Sequence changes in a nanobody modelled against the toxin RelE

Target, the bacterial addiction module toxin RelE: MYSVLYTREAKESIGRLSLKKKRQIKAAVERIACNPAIGKYLTGDLKGLLSYRSGDYRIIYRIYHKEITVIIVTVAHRKDVYK

Starting nanobody (VHH): QVQLQESGGGLVQAGGSLRLSCAASGTTLRIRFMGWYRQAPGKEREFVATIFEDGETLYADSVKGRFTISRDNAKNTVYLQMNSLKPEDTAVYYCAVAVFRDDDWFATPAYWGQGTQVTVSS

Modelled complex:
């Protein structure tokens, strides 16, 4: 399994969540740690990052294959679709 | 601090079976999940299977239906039953465990074994 590290932004975003949502995000992070390839590669300004959906949230992360490490960059609520 | 010892590798003909074992020692920490990975020459290490503390399992698509992961919590040991082996299963198989840390619930550090060779001949 990959080691998991969190940015300050990710820790703060997770810390604002209810206990139920924190448990949901932790379970999703464990899935990513087991197999980081389950996320979708992002494009554009976020190229090199992956996104994994957990309910109403996206987990944005980076894989460092040489170090066998995943860095959780942020956890964000899915944005509303603009008009 | 955590020591992992894999065993059960070897040479087998295609269609055969092997059972890998991995014993974890040197920790009183709660083992969160245990799993198997493999690496063929010139390729990146890839996920094979994991088993969680509650017994839930995950498998790579390439091994589903052929491989079975199981766990003996009393012995801190994980097993991989490999059936219907194919030449493309040839790799070094690594055991990995993740432990629970009370002082940082964000981190789940992982430990790795030294690997055991599995060779499947045609």
């Amino acid at each position: 399994m990959y080691s998991v590290l969190y940015t300050r932004e990710a820790k703060e975003s997770i810390g604002r969540l209810s206990l139920k949502k924190k448990r949901q995000i932790k379970a999703a992070v464990e899935r990513i740690a087991c197999n980081p390839a389950i996320g979708k590669y992002l494009t554009g300004d976020l190229k090199g990052l992956l996104s994994y959906r957990s309910g109403d949230y996206r987990i944005i992360y980076r894989i460092y294959h040489k170090e066998i490490t995943v860095i959780i960059v942020t956890v964000a609520h899915r944005k509303d679709v603009y008009k | 601090q955590v020591q992992l010892q894999e065993s059960g590798g070897g040479l087998v003909q295609a269609g055969g079976s092997l059972r890998l074992s991995c014993a974890a020692s040197g920790t009183t920490l709660r083992i969160r999940f245990m799993g198997w990975y493999r690496q063929a020459p010139g390729k990146e290490r890839e996920f094979v299977a994991t088993i969680f503390e509650d017994g839930e399992t995950l498998y790579a698509d390439s091994v589903k239906g052929r491989f079975t992961i199981s766990r003996d919590n009393a012995k801190n040991t994980v097993y991989l039953q490999m059936n219907s082996l194919k030449p493309e299963d040839t790799a070094v198989y690594y055991c990995a465990v993740a432990v629970f840390r009370d002082d940082d619930w964000f981190a789940t550090p992982a430990y790795w074994g030294q690997g055991t060779q599995v060779t499947v001949s045609s």

The site ran from RelE's N-terminal M1 across a helical surface bearing K11, I14, K26, E30, R31 and C34, with Y6 and I68 on strands and N35 in a loop. The starting nanobody met it with all three CDRs and with framework residues Y37, F47 and W112. Nanobody positions are numbered sequentially, not by an antibody scheme. All structures and all shifts in binding described here were computed, and none was measured. Each round modified the baseline, the best design up to that point.

Round 1 tested T50L in CDR2, where the threonine rested against target C34. The change was predicted to be strongly deleterious. No reliable complex emerged, so the new contacts were unknown. Possibly the space beside C34 was too tight for leucine.

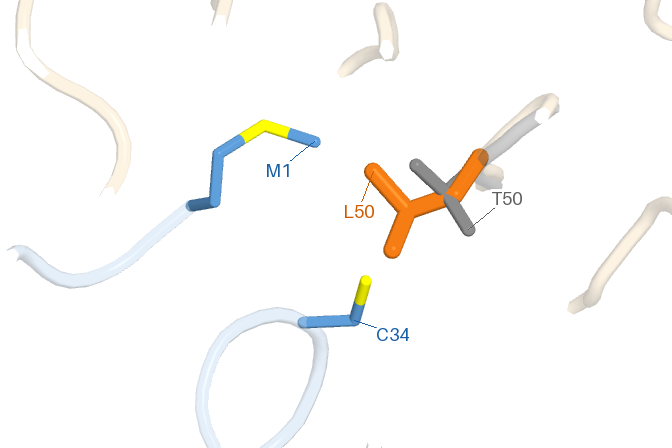
T50L near target M1 and C34, overlaid on the baseline pose, with the old side chain gray, the new one orange and target residues blue. Throughout, dashed lines are the polar contacts of just the one model drawn; a bond that most other predictions lack is treated as absent in the text.

Round 2 combined F33I+T108L. In CDR1, F33 lay against target M1, E30 and C34, while T108 in CDR3 hydrogen-bonded to target K26. Predicted affinity rose sharply, and the pair entered the baseline. I33 kept the same partners. L108 gave up the K26 bond but packed against target V4 and formed a backbone-to-backbone hydrogen bond with it. Nanobody R32, L58 and A98 also gained packing on target E30, C34 and M1, respectively. The nanobody probably sat more snugly against RelE's first strand, although the credit could not be divided between the changes.

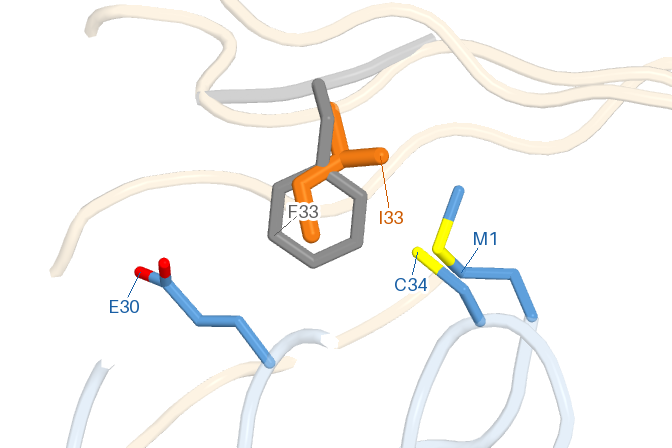
F33I with target M1, E30 and C34.

In round 3, F52Y+A110F altered a CDR2 ring that covered target E30 and C34, and a CDR3 alanine that touched target M1 and S3 and hydrogen-bonded to the S3 backbone. The variant was a much poorer predicted binder. Y52 only grazed the helix, and F110 reached target Y2 but lacked the S3 bond. Nanobody W105 moved from target I14 toward L19 and R23, and W112 lost its hydrogen bond to the M1 backbone. Added bulk at either position may have pried the interface out of register.

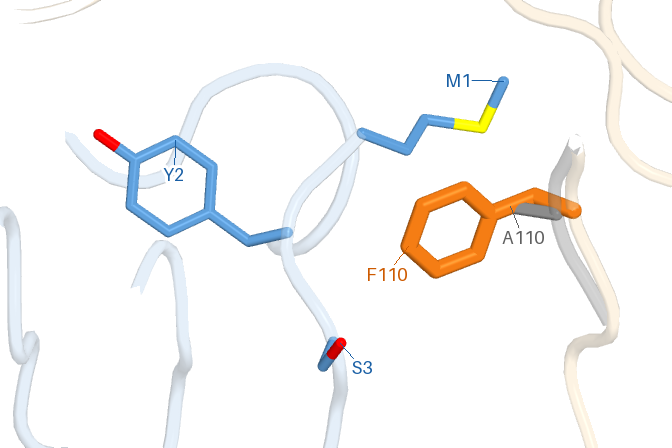
A110F with target M1, Y2 and S3, the baseline nanobody overlaid on the new pose.

Round 4 tried M34L+E56Q. Nanobody M34, in CDR1, scarcely reached target M1, whereas E56 in CDR2 formed a salt bridge with target R31. Predicted binding fell steeply. The complex could not be placed with confidence. Glutamine lacks the charge for that bridge, but leucine at 34 might also have disturbed the nanobody's core beneath CDR1.

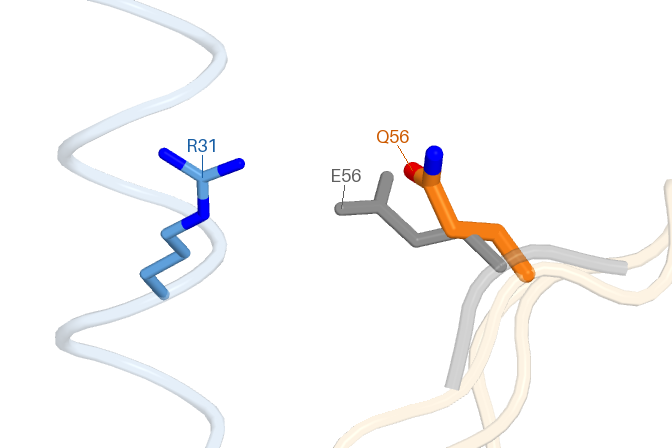
E56Q with target R31, the variant overlaid on the baseline pose.

Round 5 introduced I33V+F52P at two residues that shared target E30 and C34, with I33 also touching M1. This design was predicted to bind far worse. V33 retained only M1, and P52 had no stable partner. The nanobody's E56 bridge to R31 and L58 contact with C34 also disappeared. Two smaller side chains probably left this stretch of helix uncovered, and proline may have distorted CDR2.

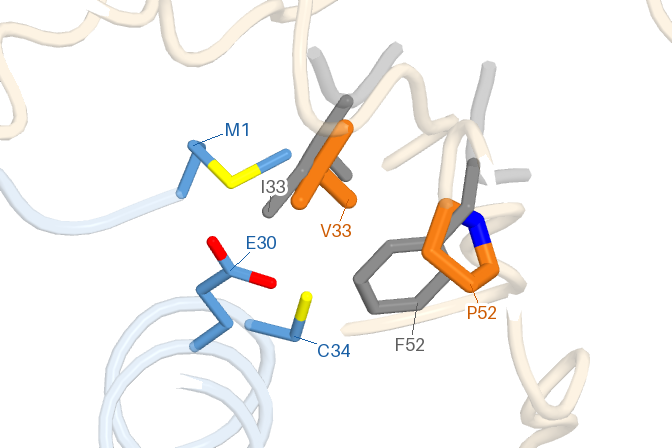
I33V+F52P with target M1, E30 and C34.

Round 6 made V97T+F106K in CDR3. V97 was only marginally in contact with target M1, while F106 sat against target Y6, K11 and I14. The pair was predicted to be highly deleterious, and no dependable pose was found. Lysine would bring a positive charge beside K11 and remove a ring from a largely nonpolar patch, a plausible cause, though V97T could have contributed.

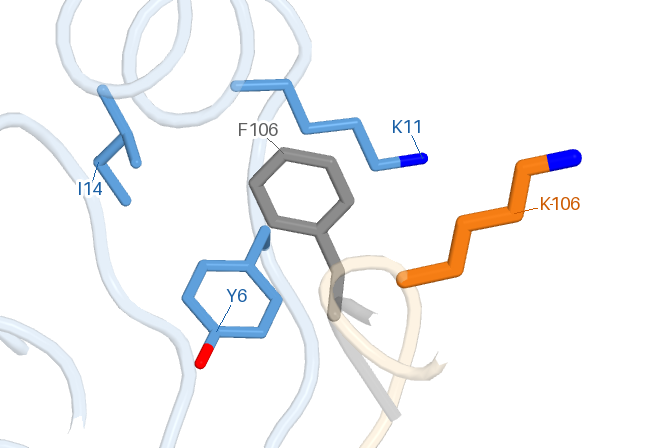
F106K with target Y6, K11 and I14.

Round 7 tested F100Y alone, at a CDR3 residue with no consistent target contact. Predicted affinity dropped markedly. The pose shifted, with Y100 brushing target R78 and K79, while nanobody W105 lost target I14 and F106 lost K11. In this sequence background the added hydroxyl appeared to favor a different placement, though the contacts did not show why.

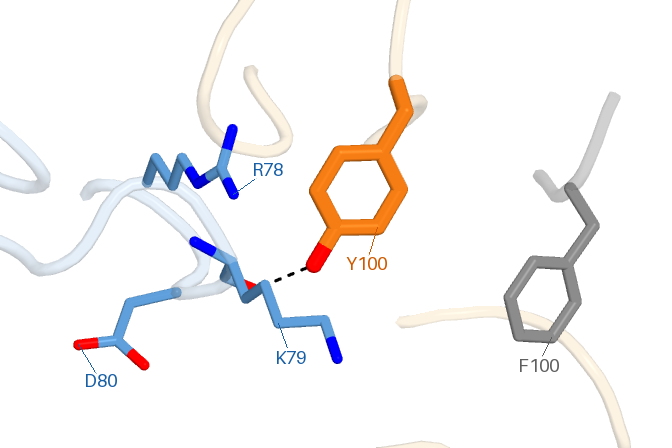
F100Y with target R78, K79 and D80, the baseline nanobody overlaid on the new pose.

Round 8 paired W105F+A110I in CDR3. W105 lay along target I14, K22 and K26, with a backbone hydrogen bond to K26, and A110 contacted target M1 and S3. The net effect was predicted to be neutral, and the baseline was retained. F105 kept the lysines and the hydrogen bond but not I14. I110 touched only M1, and nanobody A98 and W112 lost target contacts. A smaller ring seemed adequate along the lysine side chains, but the contacts did not explain why these losses cost so little.

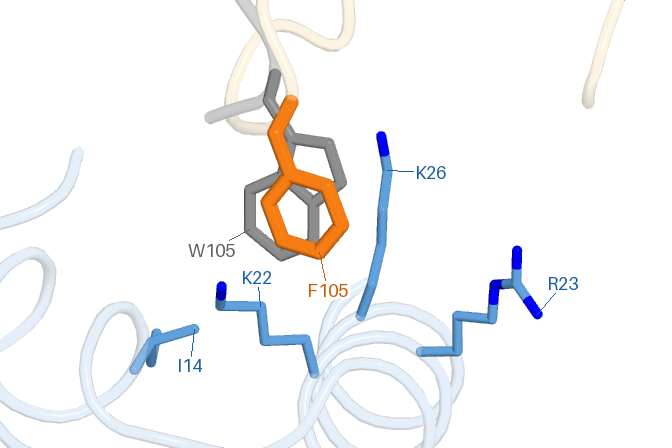
W105F with target I14, K22, R23 and K26.

Round 9 examined F52Y+A98W. F52 packed against target E30 and C34, and A98 in CDR3 against target M1. The result was a far poorer predicted binder, without a trustworthy pose. Tryptophan may not have fitted beside M1, which several nanobody residues already surrounded. However, F52Y had also been present in the large predicted loss of round 3, so it remained an equal suspect.

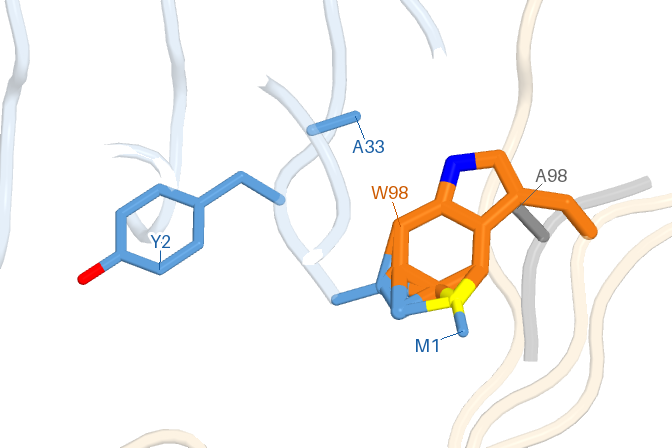
A98W with target M1, Y2 and A33.

In round 10, R32K+F106E replaced the CDR1 arginine that packed and formed a salt bridge with target E30, and the ring that met target Y6, K11 and I14. Binding was predicted to be much worse. K32 preserved both interactions with E30, but E106 made only glancing contact with Y6. The lost ring was the likelier cause, since even a charge complementary to K11 did not replace its packing.

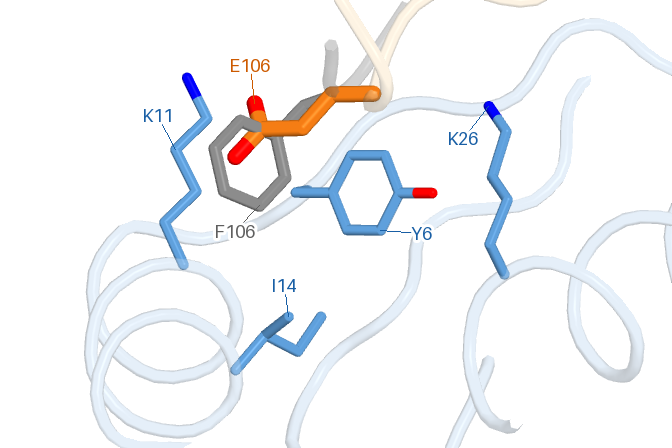
F106E with target Y6, K11, I14 and K26.

Round 11 made P109K at a CDR3 proline that only skimmed target S3. The change was predicted to be beneficial and was carried forward. K109 itself did no more than brush S3, but nanobody D104 gained a salt bridge with target K11, and F100 settled against target K26. In exchange, nanobody L58, W105 and F106 lost target C34, K22 and K11, respectively, and R32 came near the like-charged K26. The benefit was probably indirect, with removal of proline letting the loop rearrange.

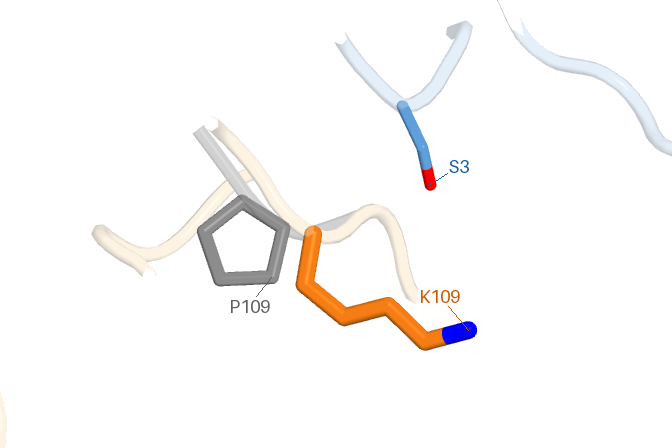
P109K with target S3.

Round 12 tested L108I, where the leucine packed against target V4 and shared a backbone hydrogen bond with it. Predicted affinity fell. I108 kept both interactions and added target E30, while nanobody L58 and W112 regained target C34 and I68. The contacts therefore did not account for the decline, though branching close to the backbone may have suited this spot less well.

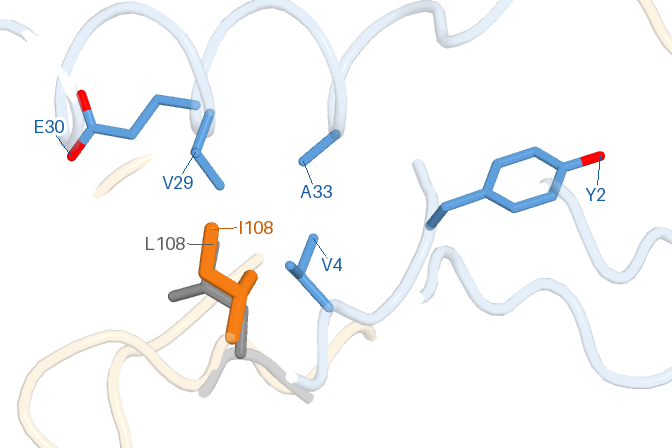
L108I with target Y2, V4, V29, E30 and A33.

Round 13 tried F52E, at a ring that now spanned target E30, R31 and C34. This variant was a poorer predicted binder. E52 lost that packing and sat close to the negative E30 without forming a bridge to R31. Lost nonpolar cover and charge repulsion probably both contributed.

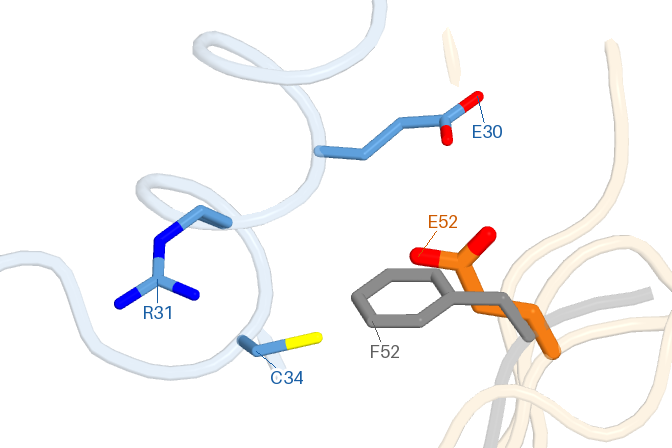
F52E with target E30, R31 and C34.

Round 14 combined F100Y+K109I. F100 now rested on target K26, and K109 lightly touched target S3. The design was predicted to bind better and became the baseline. Y100 stayed on K26 and added a hydrogen bond to target E30, while I109 grazed S3 and L5. Nanobody L58, F106 and W112 recovered target C34, K11 and I68, and R32 no longer lay close to K26. The contrast with round 7 suggested that tyrosine could use its hydroxyl here only once proline 109 was gone and the ring lay on K26. The share due to K109I was not isolated.

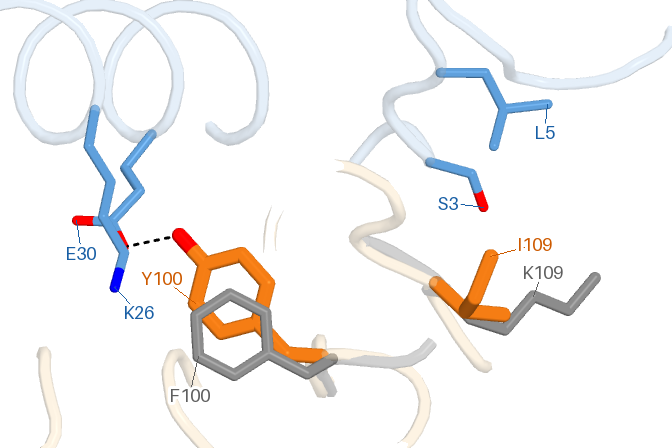
F100Y+K109I with target S3, L5, K26 and E30.

Round 15 made A96M+F106H in CDR3. A96 contacted target M1, and F106 covered target Y6, K11 and I14. The combination was predicted to be severely deleterious, and its binding mode was uncertain. Methionine may have crowded M1, or the smaller, more polar histidine may have been a poor match for the patch, as lysine and glutamate seemed to be.

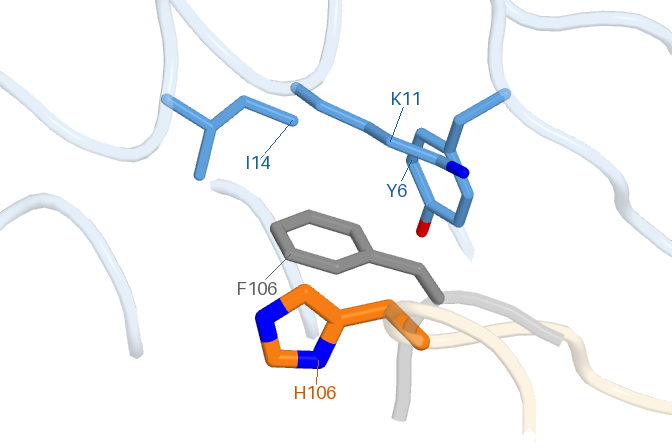
F106H with target Y6, K11 and I14.

Round 16 introduced R32N+I33F in CDR1. R32 held target E30 through packing and a salt bridge, and I33 touched target M1, E30 and C34. Predicted affinity fell by a large margin. N32 hardly reached E30. F33 kept the isoleucine's partners and added target A33, but nanobody F52 lost E30 and L58 lost C34. The missing bridge, displacement of CDR2 by the larger ring, or both could have been responsible.

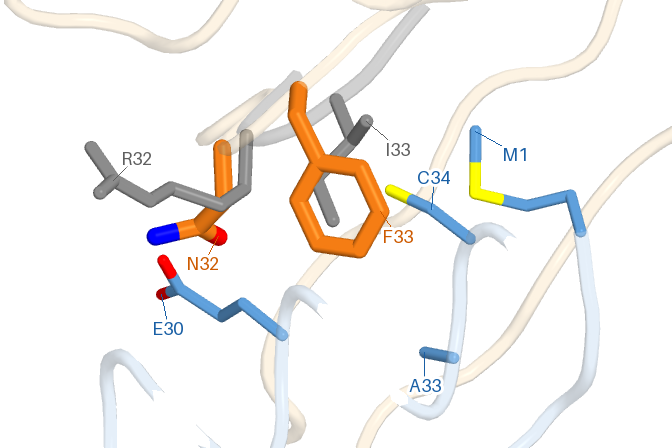
R32N+I33F with target M1, E30, A33 and C34.

Round 17 tested R32K+E56L, replacing the residues that formed salt bridges with target E30 and R31, respectively. Predicted binding was essentially unchanged, so the baseline stood. K32 packed on E30 without a bridge and lay near target K26, L56 had no lasting contact, and nanobody Y100 gained packing on E30. Neither bridge appeared essential in this background, which cautioned against blaming lost charge alone in rounds 4 and 16.

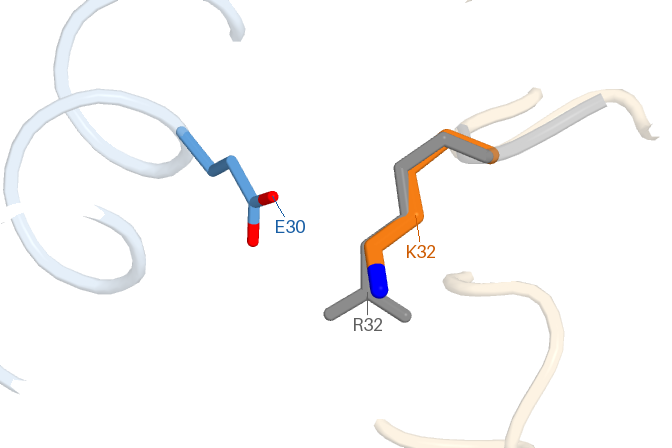
R32K with target E30.

The best design overall came from round 14 and carried F33I+F100Y+T108L+P109I relative to the start. It was a far better predicted binder than the starting nanobody, with a confidently modelled interface.

Final nanobody: QVQLQESGGGLVQAGGSLRLSCAASGTTLRIRIMGWYRQAPGKEREFVATIFEDGETLYADSVKGRFTISRDNAKNTVYLQMNSLKPEDTAVYYCAVAVYRDDDWFALIAYWGQGTQVTVSS

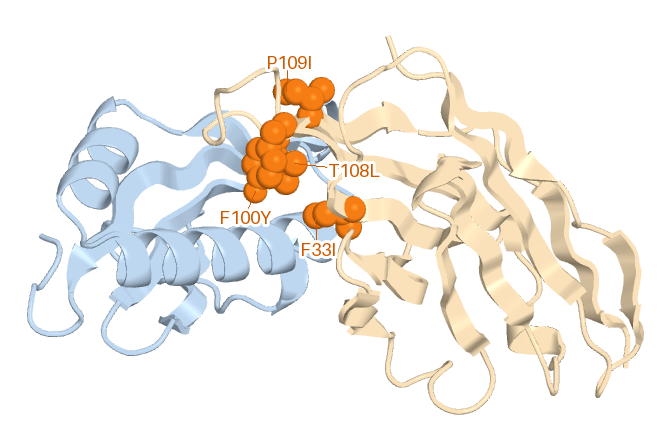
The whole final complex, with RelE pale blue, the nanobody pale orange and side chains that differ from the start as orange spheres.

Taken together, the predictions favored close, mostly nonpolar packing on this face of RelE. Target M1 was enclosed by nanobody I33, Y37, A96, A98, A110 and W112, with Y37 and W112 hydrogen-bonding to its backbone. Small residues at 96 and 98 looked safest, although larger ones were only tried in pairs. On the target's first strand, leucine was preferred to isoleucine at nanobody position 108, where it packed and paired backbones with V4, and lysine or isoleucine looked preferable to proline at 109.

Around target E30 and C34, the predictions favored isoleucine at 33, threonine over leucine at 50, and phenylalanine at 52. Target Y6, K11 and I14 were best served by phenylalanine at 106. Target K26 accepted aromatic residues at 100 and 105, with tyrosine at 100 bonding to E30 only in a suitable loop context. The salt bridges from nanobody R32 and E56 appeared more negotiable than this packing. The main things to avoid, by these predictions, were charged or polar replacements for F52 and F106, extra bulk at 50, and the assumption that a change behaves the same way in every background.